Designing a nanobody against a KilA-N domain protein

A surface that mixes oily and charged side chains poses a chemical problem: covering the nonpolar groups is favorable, but stripping water from a charge is costly unless a polar partner replaces it. The largely helical site on this target, a KilA-N domain-containing protein from Halodesulfovibrio sp., presented such a mixture.

Target sequence: MKRQVELTFNGITALIESDDEGFFNLKDIWKSFKLPDSKRPQNWRDEMRRVLENDAKLRHYGKGRNSKLLADEDAVYAYAGWVQPEFAF

Starting nanobody sequence: DVQLVESGGGLVQPGGSLRLSCAASESVFRGGFMAWYRQGPGEQRELVAVISGSGSGGYADSVKGRFTISRDNAKNMVYLLMSNLRPEDTAVYYCNRPYAPPWGQGTQVTVSS

Structure prediction before any mutation:
């Protein structure tokens, strides 16, 4: 079932839509908000990221430039908090 | 309308232990990820520990081996067992979903000889 989340970065708000299974592509979020290279999802390496992957809330599919890093709602909000710590407070 | 309440803080000597509790409303808890954060004097809030809905936990390097996060989904409670406390653990401790306002008032932990 498709889901929506509302995200705000640098004062810009957008509704982001999931795939049919409720997962969001973090690379698309990074691109859509024009976030810096340091905030690429692949650079997110803390304990929150690790726990989300172990619980299958963040999943890597595919290879190379066709790869996807898919996140459910919890993982999307956790990524946003990592990108912009004041976003979480 | 208070949706989270942290408790269990206090004054403790170095090497001591405390168990923090977090009571959350059903809407906050919902079997999802919960976390403990702390904010020391003049500091920004930092992640201390996280627990998934299934019970898998993760910890900041500064607390690994000393703190244990756990949850009781039937009671909508999250706990942080803190052992071998150090003065640098002094902070207000908050629980929440990873970054979902609103925040509770927190619970003060003070480690002092």

All structures and outcomes here were computed by a predictive model, and none was measured. Numbering runs sequentially along each chain, without an antibody scheme.

In the starting model, binder F33 in CDR1 lay against target V51, L52, D55 and K57. Binder L47 (framework), V50 (CDR2) and P98 (CDR3) gathered around target M48. Binder S54 hydrogen-bonded to target D55, and binder Y99 rested on target Y77 and G81. This design was the first lead, and each trial modified the best design so far, called the current lead.

1. According to the prediction, G to Y at position 53 bound about as well as the current lead. The nanobody shifted, but neither residue at this CDR2 position made a lasting contact with the target.

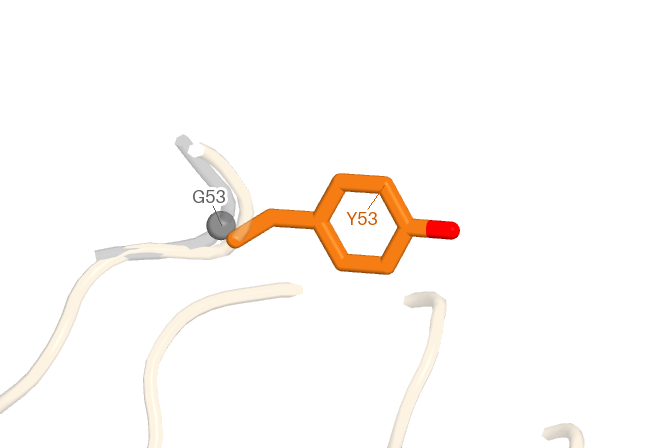
G to Y at position 53, with the old binder overlaid on the new pose; old side chains are gray, new ones orange and target residues blue, though none is near enough to appear here. Each close-up shows one of several predicted models, with close polar atoms joined by dashes; the discussion ignores those that don't recur across predictions.

2. The modeled complex suggested that G to K at position 32 with G to H at position 53 left binding essentially unchanged. Although the pose moved, the CDR1 lysine only grazed target D74, as glycine had, and the histidine found no steady partner.

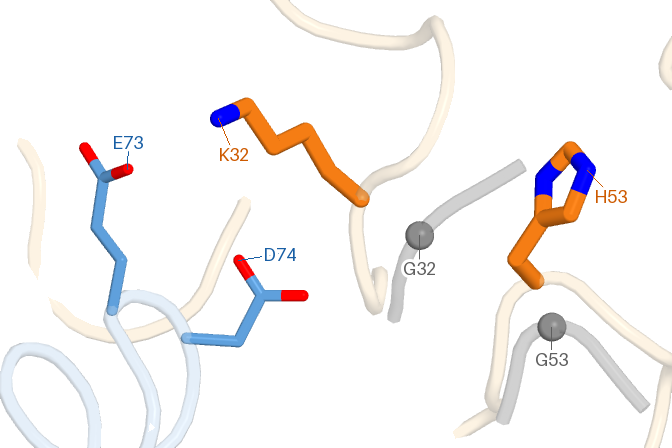
G to K at position 32 and G to H at position 53, with target E73 and D74.

3. Under A to D at position 35, V to F at position 50 and Y to S at position 59, predicted binding was worse. Binder V50 had rested on target M48 and V51, while binder A35 and Y59 had brushed target M48 and E47, respectively. The variant could not be placed reliably. A carboxylate near methionine may have been costly, but no substitution was isolated.

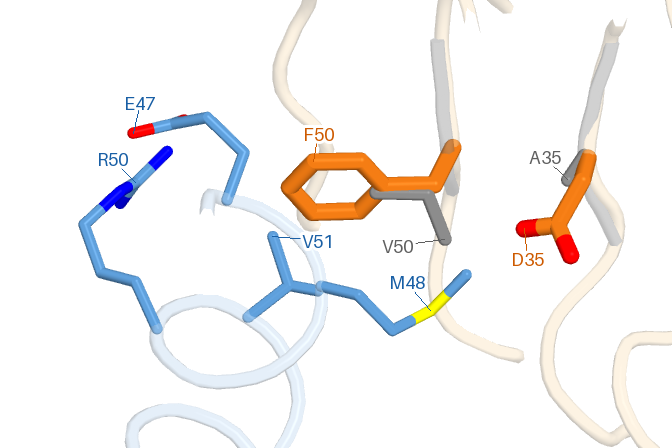
V to F at position 50 and A to D at position 35, overlaid on the earlier pose, with target E47, M48, R50 and V51.

4. For F to V at position 33 with G to A at position 58, the modeled interface bound about as before. In a shifted pose, valine kept target L52 and K57, lost V51 and D55, and met D74, including through a backbone hydrogen bond. Alanine settled against target E47. Gains and losses may have canceled.

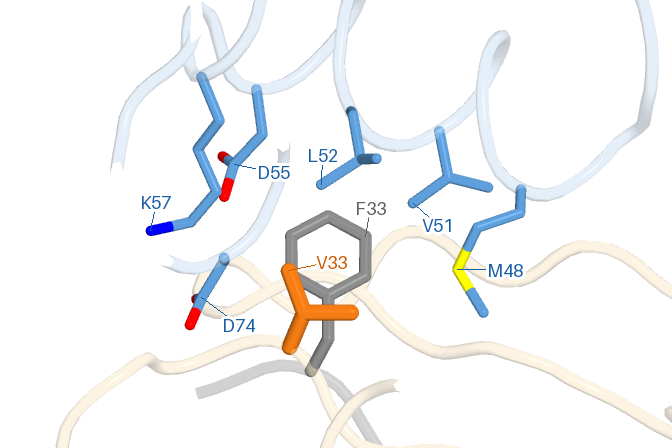
F to V at position 33, with target V51, L52, D55, K57 and D74.

5. The variant with S to D at position 54 was predicted to bind much like the current lead. Aspartate might be expected to repel target D55, serine's hydrogen-bond partner, but the pose was too uncertain for contacts to explain the result.

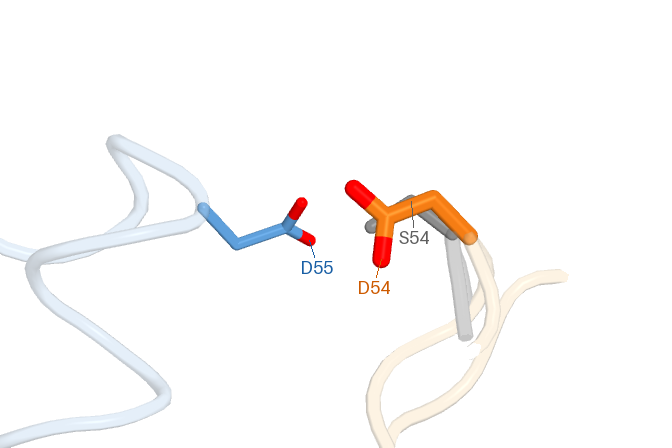
S to D at position 54, overlaid on the earlier pose, with target D55.

6. Modeling suggested that S to N at position 52 made little difference to binding. This CDR2 serine had skimmed target V51 and D55. After a shift in pose, asparagine skimmed only D55, so little seemed gained or lost.

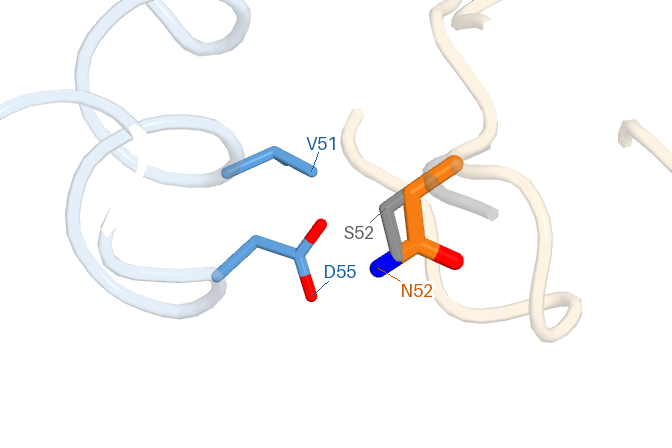
S to N at position 52, with target V51 and D55.

7. With S to W at position 54, computed binding was largely unaffected. The nanobody moved, exchanging the hydrogen bond to target D55 for glancing contact with E73 and D74. That bond was apparently dispensable.

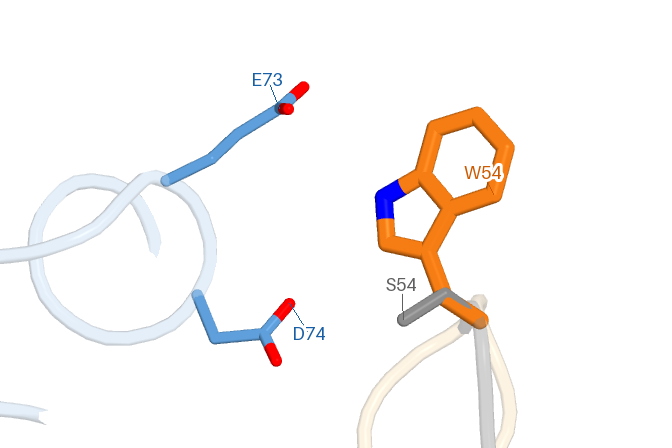
S to W at position 54, with the old binder overlaid on the new pose beside target E73 and D74.

8. For S to R at position 52 with Y to F at position 99, the predicted interface bound worse. Serine had lightly touched target V51 and D55, and the CDR3 tyrosine had covered target Y77 and G81. Without a dependable pose, the effects of adding a bulky charge and removing a hydroxyl could not be separated.

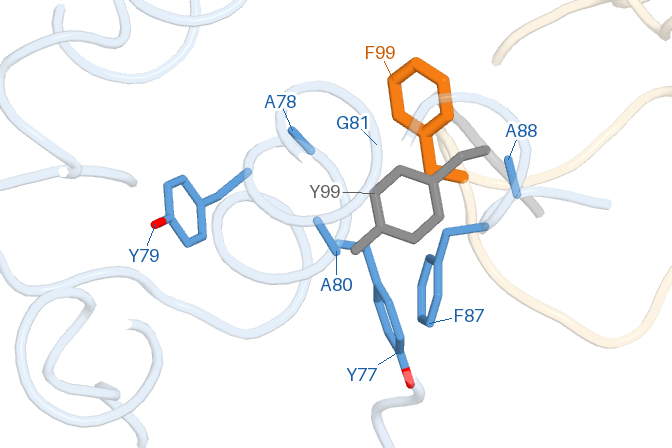
Y to F at position 99, with target residues including Y77, A78 and G81.

9. By prediction, F to K at position 33, G to H at position 53 and S to D at position 54 together bound worse than the current lead. No reliable pose emerged. The latter two had been tolerated in separate trials, so suspicion fell on lysine, which replaced a ring beside nonpolar target V51 and L52 with a charge.

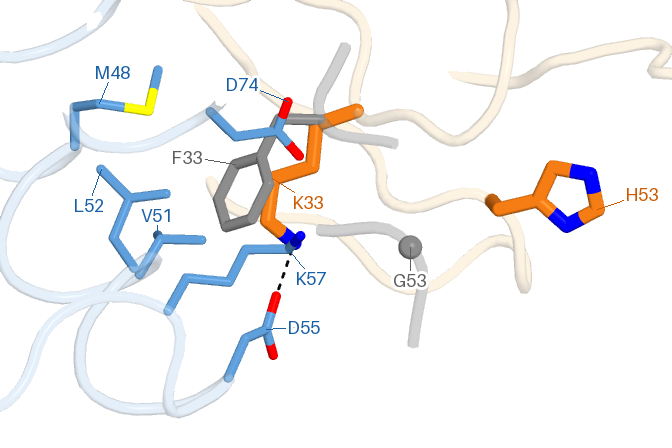
F to K at position 33 and G to H at position 53, with target V51, L52, D55 and K57.

10. The modeled complex suggested that F to L at position 33 tightened binding. Leucine retained target L52 and K57 as the nanobody repositioned, with less contact toward D55. A smaller, still hydrophobic side chain may have allowed a better fit. This variant became the current lead.

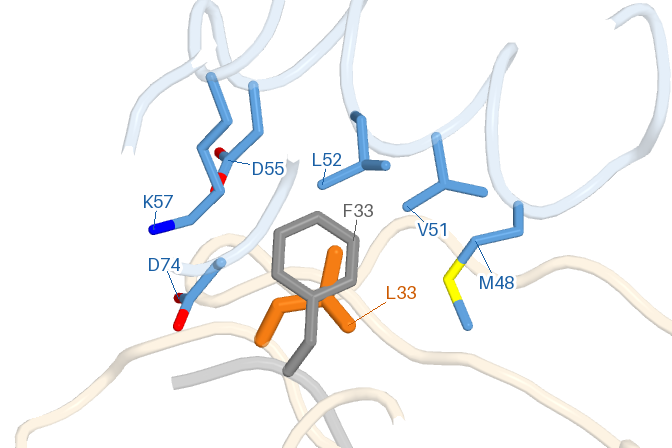
F to L at position 33, with target M48, V51, L52, D55 and K57.

11. Under G to Y at position 57 and G to Q at position 58, predicted binding weakened. Binder G57 had made a backbone hydrogen bond to target R50, and binder G58 had grazed target E47, R50 and V51. Two larger residues may have crowded this stretch of CDR2, though the variant's placement was uncertain.

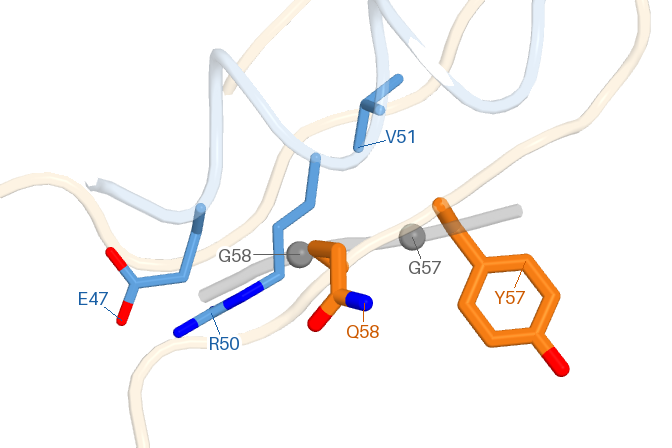
G to Y at position 57 and G to Q at position 58, with target E47, R50 and V51.

12. For I to R at position 51 with G to Q at position 57, the computed interface bound about equally well. Binder position 51 had no steady contact before or after, and glutamine preserved the backbone bond to target R50. Binder S54 gained a hydrogen bond to target D55 without evident benefit.

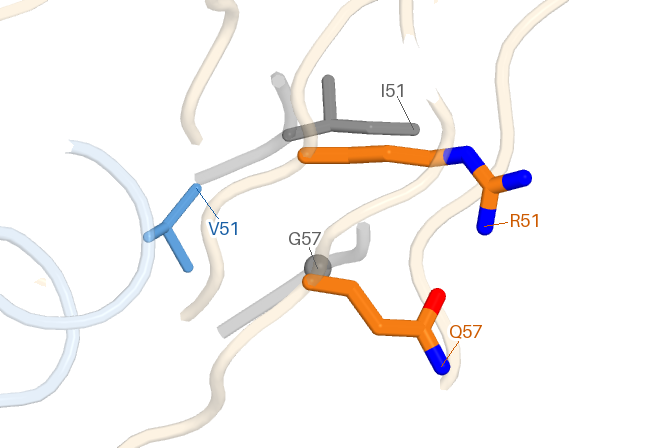
I to R at position 51 and G to Q at position 57, with target V51.

13. According to the prediction, G to R at position 53, G to S at position 57 and A to R at position 100 together bound better than the current lead. Where alanine had lacked a partner, binder R100 in CDR3 formed salt bridges with target E73 and D74 and leaned on Y77. Binder position 53 still only brushed target D55, and position 57 kept its backbone bond. Elsewhere, binder S56 and the Y59 backbone gained hydrogen bonds to target N54 and E47, respectively, and binder Y99 reached target M48. Charge pairing was a plausible but unisolated cause. All three substitutions were carried forward.

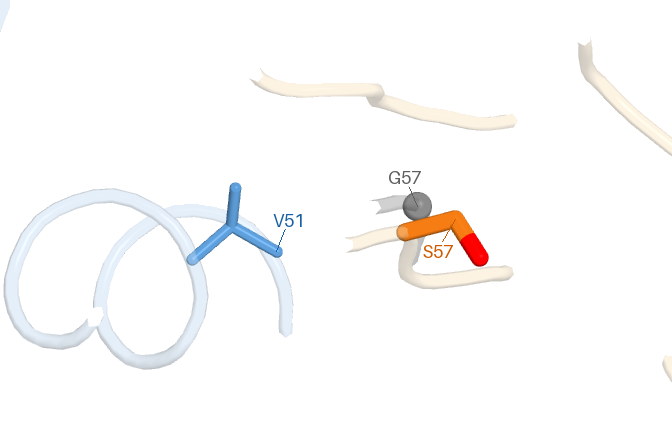
G to S at position 57, with target V51.

14. Modeling suggested that V to R at position 50 loosened binding greatly. Valine had sat against target M48 and V51, and the variant had no trustworthy pose. Those nonpolar side chains probably could not compensate for burying arginine's charge.

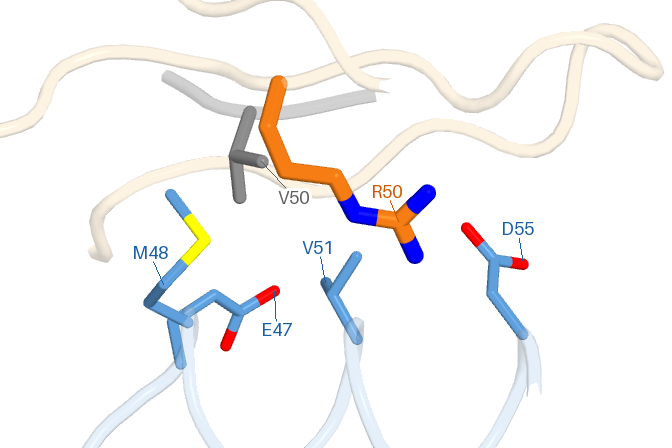
V to R at position 50, with target E47, M48, V51 and D55.

15. With G to N at position 31 and L to F at position 33, predicted binding was far worse. Asparagine kept glycine's backbone hydrogen bond to target K57, and phenylalanine added target D55 to leucine's contacts. However, binder Y59 lost its backbone bond to target E47, and binder P98 lost contact with target D74. As trial 10 also suggested, the ring may have seated the nanobody less well, although asparagine could have contributed.

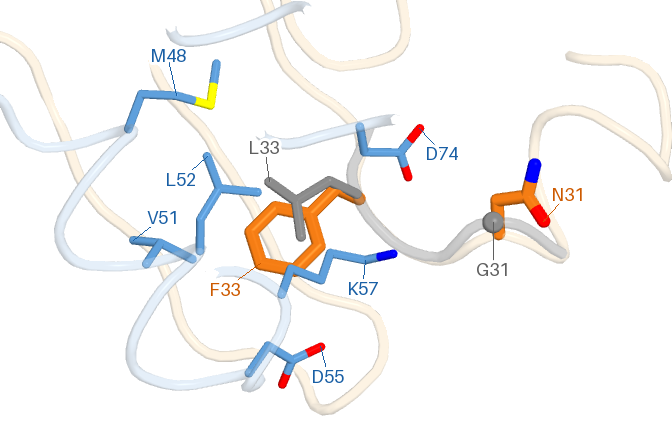
G to N at position 31 and L to F at position 33, with target V51, L52, D55, K57 and D74.

16. For G to H at position 32 with V to F at position 50, the modeled interface bound far better. Histidine pressed against and hydrogen-bonded to target D74, which glycine had scarcely reached. Phenylalanine kept target M48 and V51 and extended to E47. Binder L33 traded target K57 for M48, and binder R53 engaged target D55 and its backbone, while binder S52 and S56 lost contacts with target D55 and N54, respectively. Polar pairing, fuller nonpolar coverage or both may have helped. The loss in trial 3 therefore probably reflected phenylalanine's companions or the earlier background. This variant became the current lead.

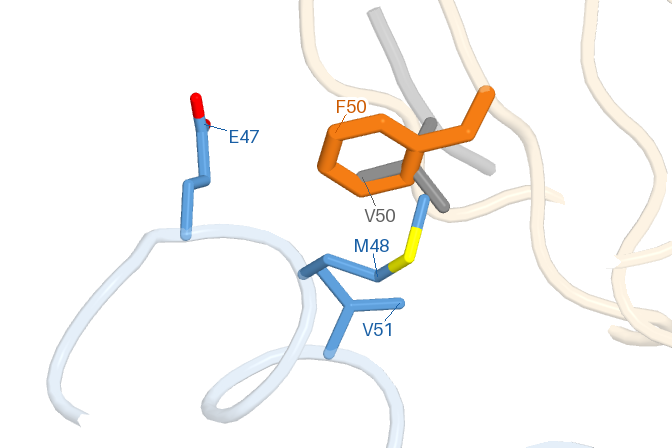
V to F at position 50, with target E47, M48 and V51.

17. The variant with Y to F at position 99 was predicted to bind about as well as the current lead, which was retained. Phenylalanine kept target Y77, A78 and G81 and added M48 and F89. The hydroxyl thus seemed unnecessary, pointing tentatively to arginine as the problem in trial 8.

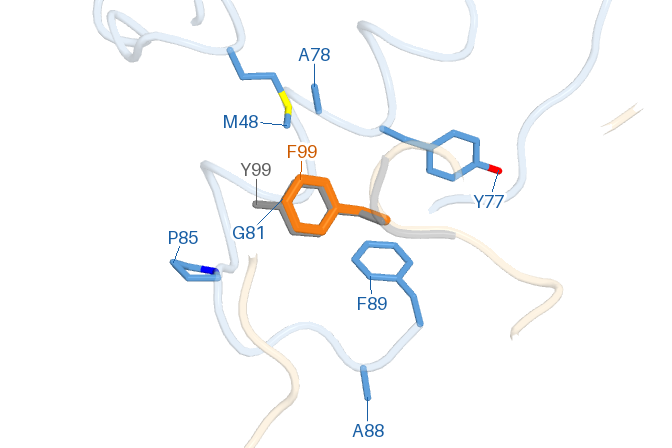
Y to F at position 99, with target M48, Y77, A78, G81 and F89.

The best design came from trial 16 and was predicted to bind far better than the start, with a confidently modeled interface. Its new residues were H32, L33, F50, R53, S57 and R100.

Final sequence: DVQLVESGGGLVQPGGSLRLSCAASESVFRGHLMAWYRQGPGEQRELVAFISRSGSSGYADSVKGRFTISRDNAKNMVYLLMSNLRPEDTAVYYCNRPYRPPWGQGTQVTVSS

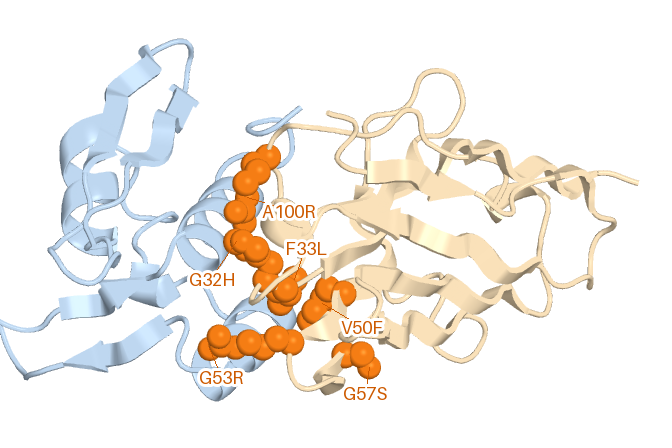
The final complex, with the target pale blue, the binder pale orange and side chains changed from the start as orange spheres.

Overall, the predictions favored a nonpolar center, with binder L33, L47 and F50 covering the patch formed by target M48, V51 and L52. Leucine at position 33 was the only substitution shown to help alone. Binder P98 and an aromatic residue at 99 covered target Y77 and A78, while framework Q44, R45 and W103 met the target loop bearing E86 and F89.

Around that center, the favored designs paired the target's acids with basic or hydrogen-bonding side chains: binder R100 with target E73 and D74, binder H32 with target D74, and binder R53 in a salt bridge with target D55, despite nearby target K57. These residues, like binder F50, arrived in combinations, so their individual worth remained uncertain. The predictions argued against arginine at binder position 50 and phenylalanine at 33, and more tentatively against charges at 33, 35 or 52 and bulky residues at both 57 and 58.